Residue by residue: a computational study of a minibinder against a bacterial cytoplasmic protein

The target was a cytoplasmic protein from Bacteria, and the binder was a minibinder of 63 residues.

Target sequence: MVVGVMELHFALIDNDSLKQKRSVVKRIVHRCRNNFNVSVAEVEDQDFTDRATIGVVAVGNDARYIGGLLDKLEGFVDRLALAELLDAPKTIERY

Starting binder sequence: MLEELENMSDKELKSFVDKLQDEVGNESIEEEIDSLDIDNEDDRKRYIAFAIMEIIILKKRNQ

Predicted structure:
Amino acid sequence: MVVGVMELHFALIDNDSLKQKRSVVKRIVHRCRNNFNVSVAEVEDQDFTDRATIGVVAVGNDARYIGGLLDKLEGFVDRLALAELLDAPKTIERY
Amino acid sequence: MLEELENMSDKELKSFVDKLQDEVGNESIEEEIDSLDIDNEDDRKRYIAFAIMEIIILKKRNQ
Repeated sequence: MVVGVMELHFALIDNDSLKQKRSVVKRIVHRCRNNFNVSVAEVEDQDFTDRATIGVVAVGNDARYIGGLLDKLEGFVDRLALAELLDAPKTIERY
Repeated sequence: MLEELENMSDKELKSFVDKLQDEVGNESIEEEIDSLDIDNEDDRKRYIAFAIMEIIILKKRNQ
């Protein structure tokens, strides 16, 4: 079993509405979930208006495939431009 | 532990995920589980990924 984990760190520049932040996060999560065979959720910073940390987990049999999947997902959310993507650190481990 | 998830029966995996979901209580992840069919091979991979996500969320709370 190969497990890939990615953290998407977003900024919502000049946003002071928690309702708006949560709406943006839901849109990102739903778009990722509908386009990629992954688990995706907000994992930290739930009470901040101006930032979001979204976790992504992918499971498969091939580390090259999982790495490519996570890279494609990163590019996908960057192009959506629903929030500013600051960083997307990844780890891929075989178990 | 994570290797054990792959070897679980469908019933064991579902029970494990449901138990973790009660502890996690994360709204973002709860919507995902209702759409999954554990008997589908692709959904089983997402089910395992869901379990790993729950573990990650719990670990972050304990830091």

The structures and the verdicts on binding below are all computed estimates of interface quality, and no experiment stands behind them.

As a result of the substitution E32W, predicted affinity toward the target was lost by a wide margin. In the starting design, which was the first current lead, binder E32 sat on helix 3 against target R33 and S39, with a salt bridge to R33 and a hydrogen bond to S39. For the mutant, the model could not settle on a trustworthy placement of the binder, so W32 had no reliable contacts to describe. A likely reason is that tryptophan, large and mostly nonpolar, was poorly suited to a place beside a charged and a polar residue. The starting design remained the lead.

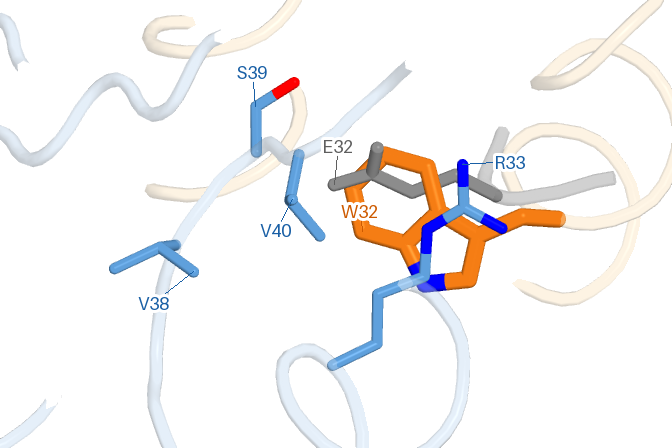
E32W on the binder, with the old side chain in gray, the new one in orange and target residues R33, V38, S39 and V40 in blue. These views use one predicted model apiece and draw its polar contacts as dashes; the text follows the consensus of the predictions, so the two can differ.

The I52K mutant was predicted to bind much less strongly than the current lead. Binder I52, on helix 4, had rested against target V3 and V57, two aliphatic residues on the strands. With lysine there, the prediction again gave no dependable arrangement of the two chains. The likely cause is the placing of a positive charge against a greasy surface that offered it no partner. The starting design was kept.

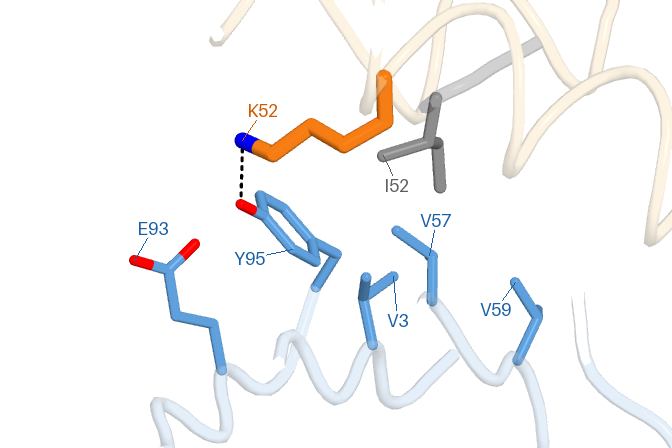
I52K on the binder, drawn with target residues V3, V57, V59, E93 and Y95.

It was the I48V mutant whose binding was assessed next, and that binding was predicted to be about on par with that of the current lead. Binder I48, also on helix 4, touched target V59, and V48 kept that contact. Elsewhere, binder K60 no longer packed against target V43. Valine is slightly smaller than isoleucine but just as nonpolar, which may be why so little changed. The substitution was not carried forward.

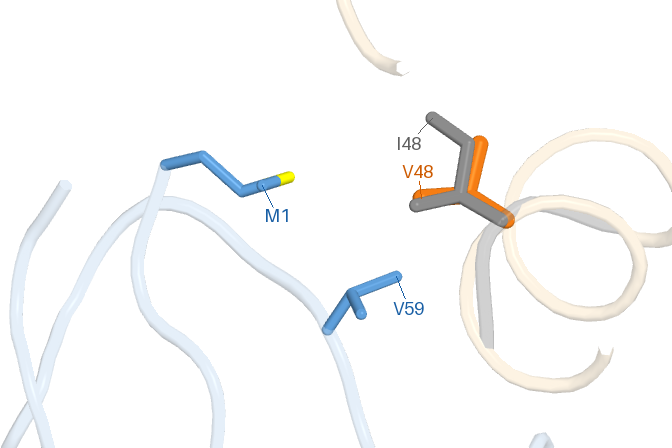
I48V on the binder, drawn with target residues M1 and V59.

The next substitution examined was K60V, and the predicted call was reduced binding. Binder K60, towards the end of helix 4, had formed salt bridges with target E7 and E44 and packed against V43 and E44. V60 kept only a marginal contact with E44, and binder M53 lost its packing on target S39 and V40. Valine carries no charge, so the loss of both salt bridges probably accounts for at least part of the decline. The lead was still the starting design.

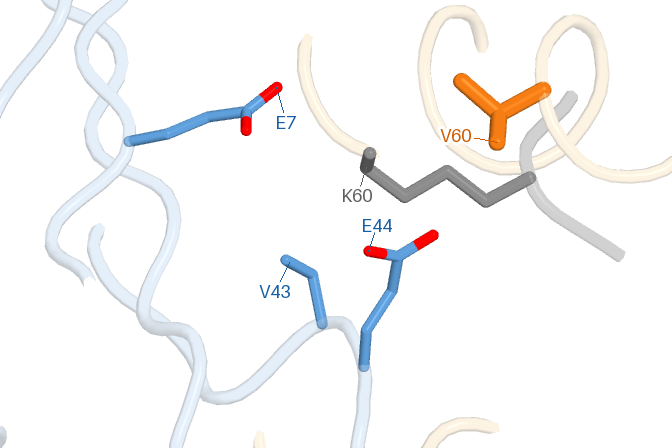
K60V on the binder, drawn with target residues E7, V43 and E44.

As a result of K45Q, predicted affinity toward the target was gained. Binder K45, on helix 4, had made only slight contact with target V59 and N61. Q45 was placed just as lightly, near target N37, V59 and G60. Glutamine is polar but uncharged, and it may suit this spot because the lysine had no acidic partner among its contacts. That inference is tentative, since the contacts were weak both before and after. The K45Q mutant became the current lead.

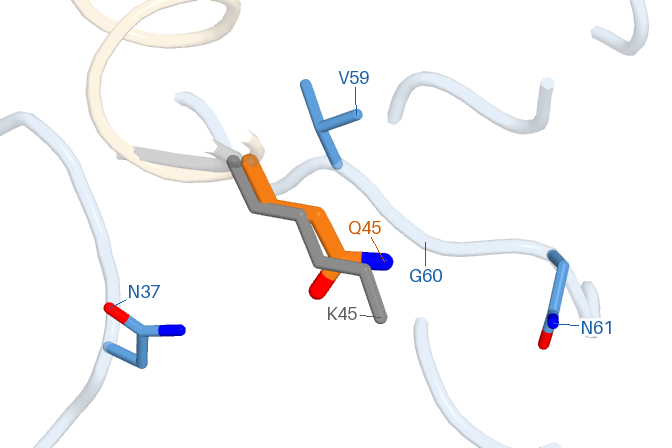
K45Q on the binder, drawn with target residues N37, V59, G60 and N61.

The E32K mutant was predicted to bind about as strongly as the current lead. In that lead, binder E32 packed on target R33 and S39 and hydrogen-bonded to S39. K32 held no lasting contact with the target. Its neighbours shifted: the backbone of binder E30 hydrogen-bonded to R33, while E31 packed on R33 and hydrogen-bonded to S39. In exchange, binder N26 lost its hydrogen bond to the backbone of E42, and S28 lost its backbone hydrogen bond to R33 and its packing on A41. The new contacts nearby may have offset the old ones. The lead did not change.

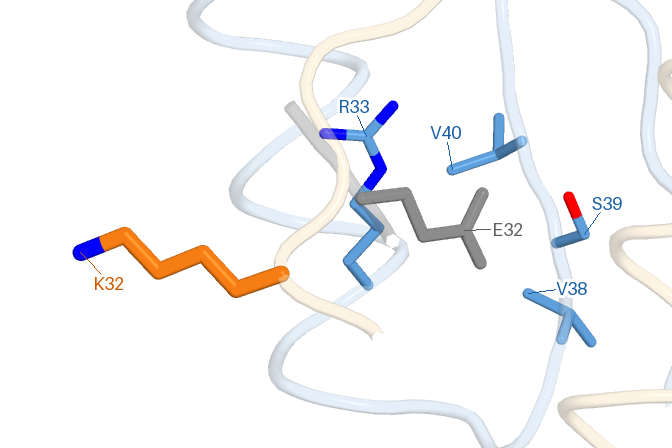
E32K on the binder, drawn with target residues R33, V38, S39 and V40.

It was the L2E mutant whose binding was assessed here, and that binding was predicted to be roughly on par with that of the current lead. Binder L2, near the start of helix 1, packed on target Y95. E2 kept that contact and added one with target M1. An acid and a greasy side chain thus did about equally well, which suggests that this position was not demanding about polarity. The K45Q design stayed in the lead.

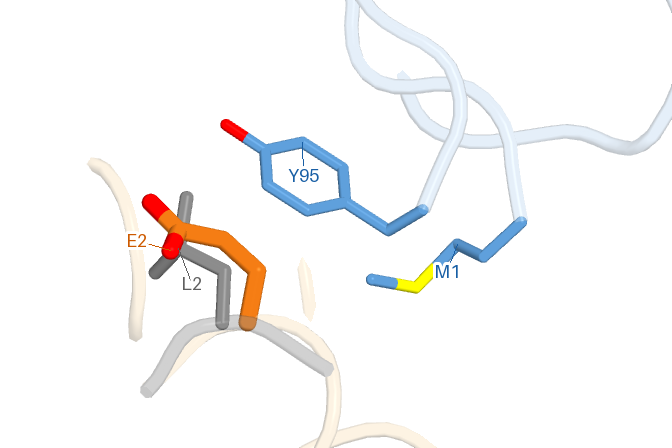
L2E on the binder, drawn with target residues M1 and Y95.

A third substitution at position 32, E32I, was then examined, and the predicted call was strongly reduced binding. Binder E32 had again been packing on target R33 and S39, with a hydrogen bond to S39. With isoleucine, no believable placement of the binder emerged. Isoleucine is nonpolar and offers nothing to a charged or a polar neighbour. Taken with the tryptophan and lysine results, this suggests that the position tolerated a charged side chain but not a bulky, largely nonpolar one. The lead was unchanged.

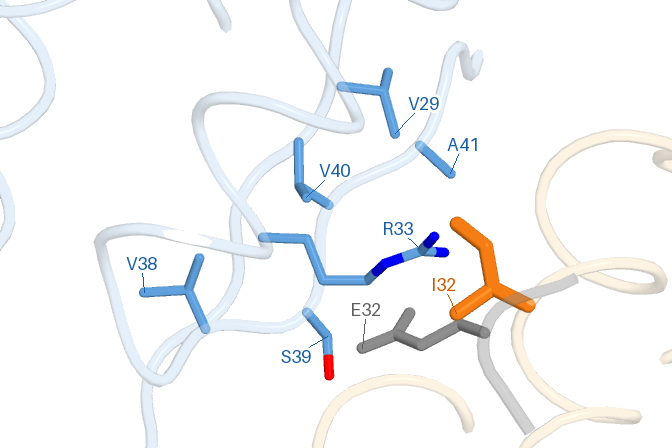
E32I on the binder, drawn with target residues V29, R33, V38, S39, V40 and A41.

As a result of A49G, predicted affinity toward the target was gained by a large margin. Binder A49, on helix 4, had packed on target V57. G49 lay only lightly against target S39, V57 and V59. Other contacts were rearranged: binder E32 packed on V29, Q45 hydrogen-bonded to N37 and R46 packed on V38. Against that, S28 lost its backbone hydrogen bond to R33, and E32 lost both its packing on S39 and its hydrogen bond to it. Glycine is the smallest residue, and the extra room may have let the neighbouring side chains settle better. The A49G mutant, which also carried K45Q, became the current lead.

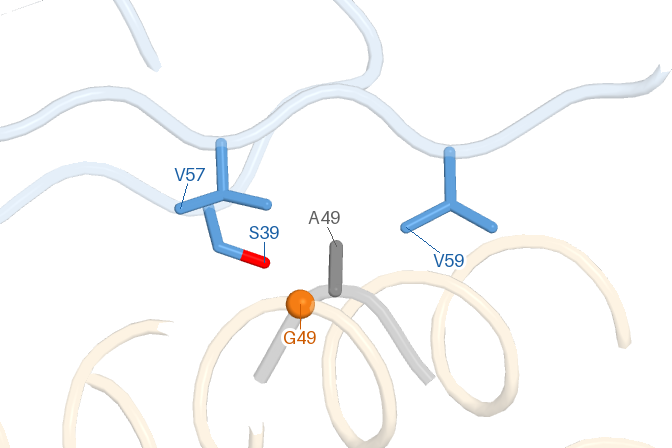
A49G on the binder, drawn with target residues S39, V57 and V59.

The D42N mutant was predicted to bind about as strongly as the current lead. Binder D42, near the start of helix 4, packed on target N37, and N42 did the same. The substitution removed a negative charge while keeping a polar side chain of similar size. The unchanged contact suggests that the charge itself mattered little here. The lead stayed as it was.

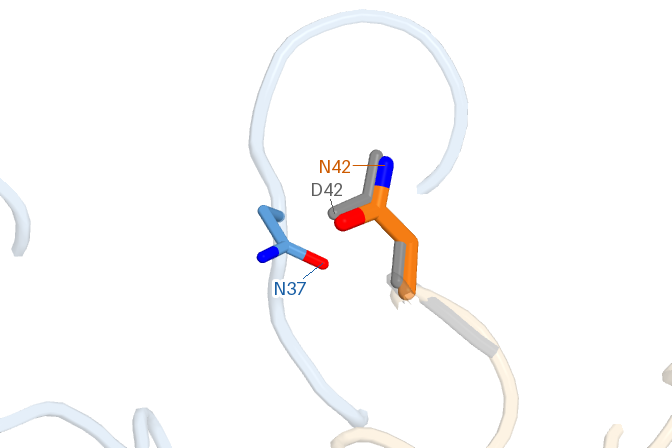
D42N on the binder, drawn with target residue N37.

It was the K11D mutant whose binding was assessed next, and that binding was predicted to be about level with that of the current lead. Binder K11, on helix 2, had no lasting contact with the target, and neither did D11. The one recorded change lay elsewhere, where the backbone of binder F50 lost a hydrogen bond to target S39. Reversing the charge at a position away from the target would be expected to have little direct effect. The substitution was set aside.

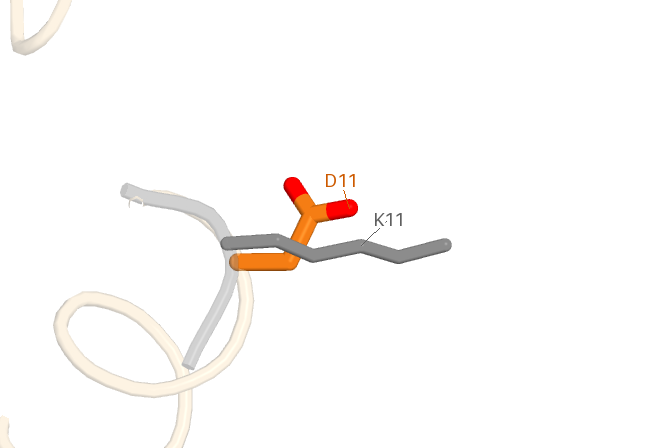
K11D on the binder, with no target residue close enough to be drawn.

The substitution E31L came next, and the predicted call was that it did essentially nothing to binding. Binder E31, on helix 3, had formed a salt bridge with target K26. L31 made no steady contact, and the backbone hydrogen bond from binder F50 to target S39 was lost as well. Leucine cannot form a salt bridge, yet the prediction hardly moved, so the pairing with K26 probably contributed little. The lead kept its glutamate.

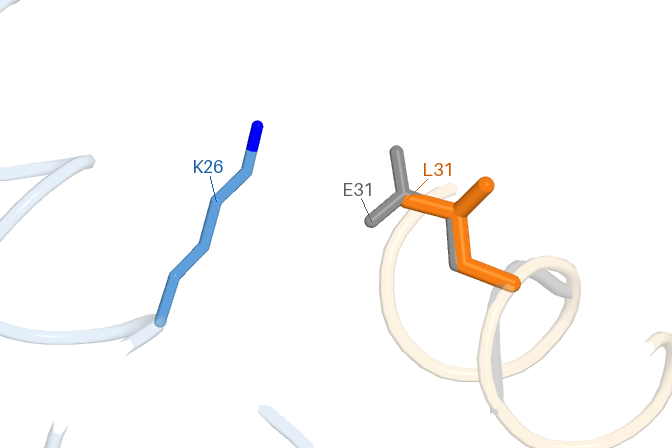
E31L on the binder, drawn with target residue K26.

As a result of L2W, predicted affinity was neither clearly gained nor clearly lost. Binder L2 had packed on target Y95. W2 reached further, packing on target M1, V3 and Y95 and hydrogen-bonding to Y95. The added contacts did not translate into a better prediction, and the contacts alone do not explain why. As with L2E, the position appeared permissive. The lead was not replaced.

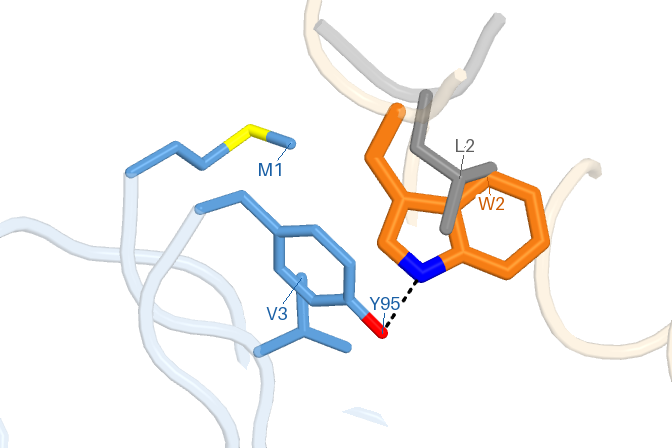
L2W on the binder, drawn with target residues M1, V3 and Y95.

The N26R mutant was predicted to bind far less strongly than the current lead. Binder N26, in a loop, had used its side chain to hydrogen-bond to the backbone of target E42. R26 made such a bond to the backbone of V43 instead, and packed on V43. Losses appeared elsewhere: binder E32 no longer packed on R33, M53 no longer packed on V56, and K60 lost its salt bridge with E44. Arginine is much larger than asparagine, and its bulk may have disturbed these other contacts. The current lead stood.

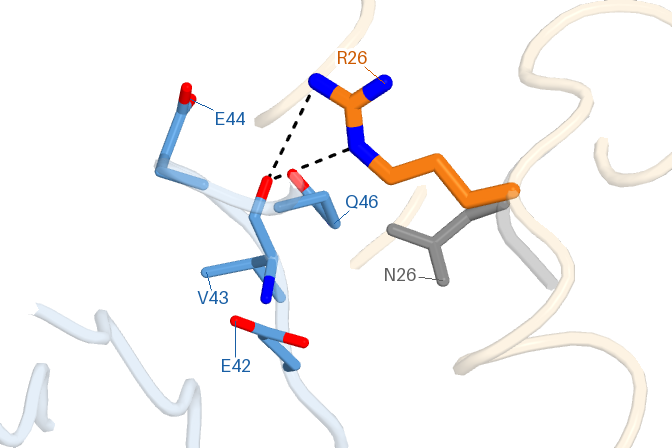
N26R on the binder, drawn with target residues E42, V43, E44 and Q46.

It was the E6Y mutant whose binding was assessed here, and that binding was predicted to be about on par with that of the current lead. Binder E6, on helix 1, packed on target M1. Y6 packed on both M1 and V59, and binder L2 gained packing on M1 and V3, while I29 lost its packing on A41. Tyrosine is larger and aromatic, which fits the wider contact, but the gains and losses may have cancelled. The lead was retained.

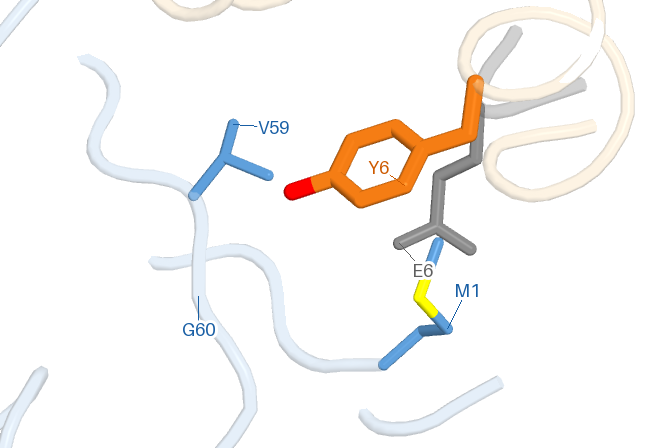
E6Y on the binder, drawn with target residues M1, V59 and G60.

E6K was examined at the same position, and the predicted call was again no real effect on binding. Binder E6 packed on target M1, and so did K6. The backbone hydrogen bond from binder F50 to target S39 was lost. Methionine is uncharged, so it would not be expected to favour an acid over a base strongly. The lead was unaltered.

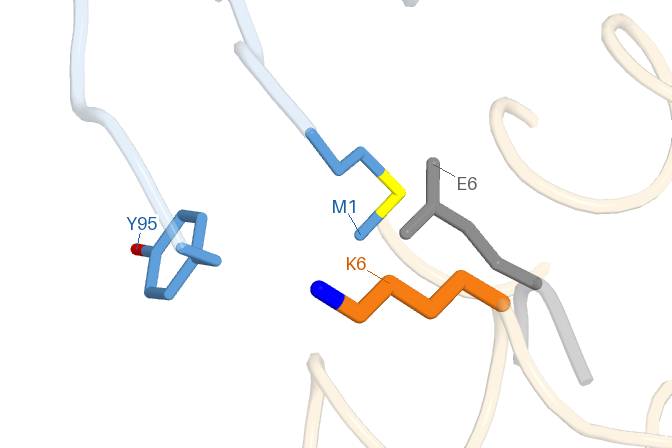
E6K on the binder, drawn with target residues M1 and Y95.

As a result of N26D, predicted affinity toward the target was lost. The hydrogen bond from the side chain of binder N26 to the backbone of target E42 disappeared, and D26 held no steady contact. Binder S28 also lost its hydrogen bond to the backbone of E42 and its packing there, and E31 lost its salt bridge with K26. Some packing was gained, by R46 on N37, M53 on A41 and K60 on V43. Aspartate is negatively charged, as is target E42, so repulsion may have contributed. The lead kept its asparagine.

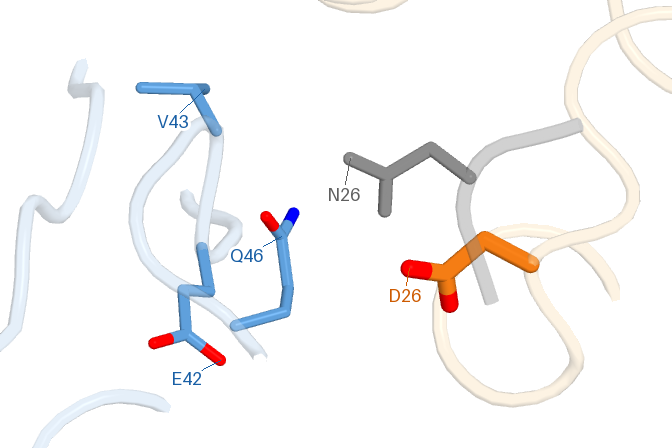
N26D on the binder, drawn with target residues E42, V43 and Q46.

The D10N mutant was predicted to bind more strongly than the current lead. Binder D10, on helix 2, had no steady contact with the target, and N10 had none either. The substitution exchanged an acid for a neutral amide of similar size, but the contacts do not explain the predicted gain. The mutant became the current lead.

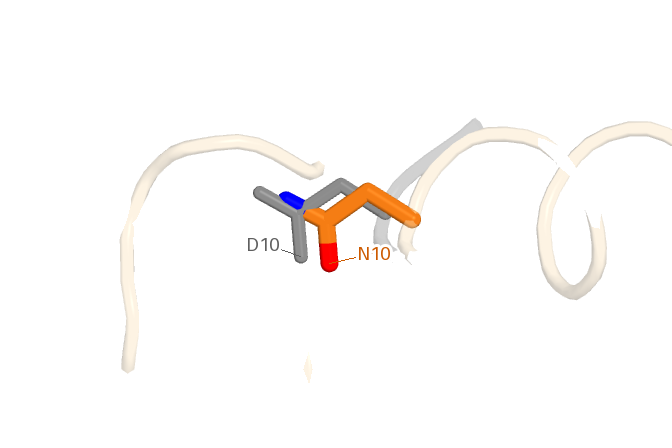
D10N on the binder, with no target residue close enough to be drawn.

The best design overall was therefore the one carrying K45Q, A49G and D10N together, and it was predicted to bind far better than the starting design.

Final binder sequence: MLEELENMSNKELKSFVDKLQDEVGNESIEEEIDSLDIDNEDDRQRYIGFAIMEIIILKKRNQ

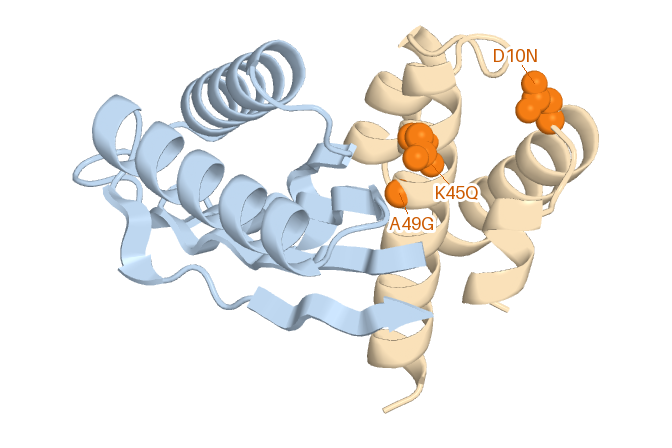
The whole final complex, with the target in pale blue, the binder in pale orange and the side chains that differ from the start as orange spheres.

The predictions favor a binder that presents a nonpolar face along helix 4 to the target's strands. In the final model, I48 met V59, I52 met V3 and V57, I56 met V5, and I57 met V43, while M53 covered several strand residues, V56 and V57 among them. Of these, only I48 and I52 were tested. Valine was predicted to serve about as well as isoleucine at 48, whereas lysine at 52 was strongly disfavored. At position 49 the predictions favor glycine over alanine, the largest single gain seen.

Around this face, the predictions favor charge and polarity that match the target. A lysine at 60 suits the acidic pair E7 and E44, and valine there was predicted to weaken binding. Position 32, facing R33, favors a charged side chain: glutamate and lysine were predicted to be about equal, while tryptophan and isoleucine are best avoided. Position 26 favors asparagine, whose side chain hydrogen-bonded to the backbone of E42. Both a larger, basic residue and an acidic one were predicted to do worse there. R46 made several hydrogen bonds to target residues between R33 and S39 in the final model, but it was never varied, so its importance remains untested.

Other positions leave more freedom. Residues 2 and 6, near M1 and Y95, accepted quite different side chains with little predicted change, as did 31 and 42 with the single substitution tried at each. More contacts did not reliably mean a better prediction, as L2W showed. Glutamine at 45 is favored over lysine, though its own contacts were slight when it was introduced. Asparagine at 10 is favored over aspartate for reasons the interface does not reveal, so it is safer to treat that as an observation about this design than as a general rule.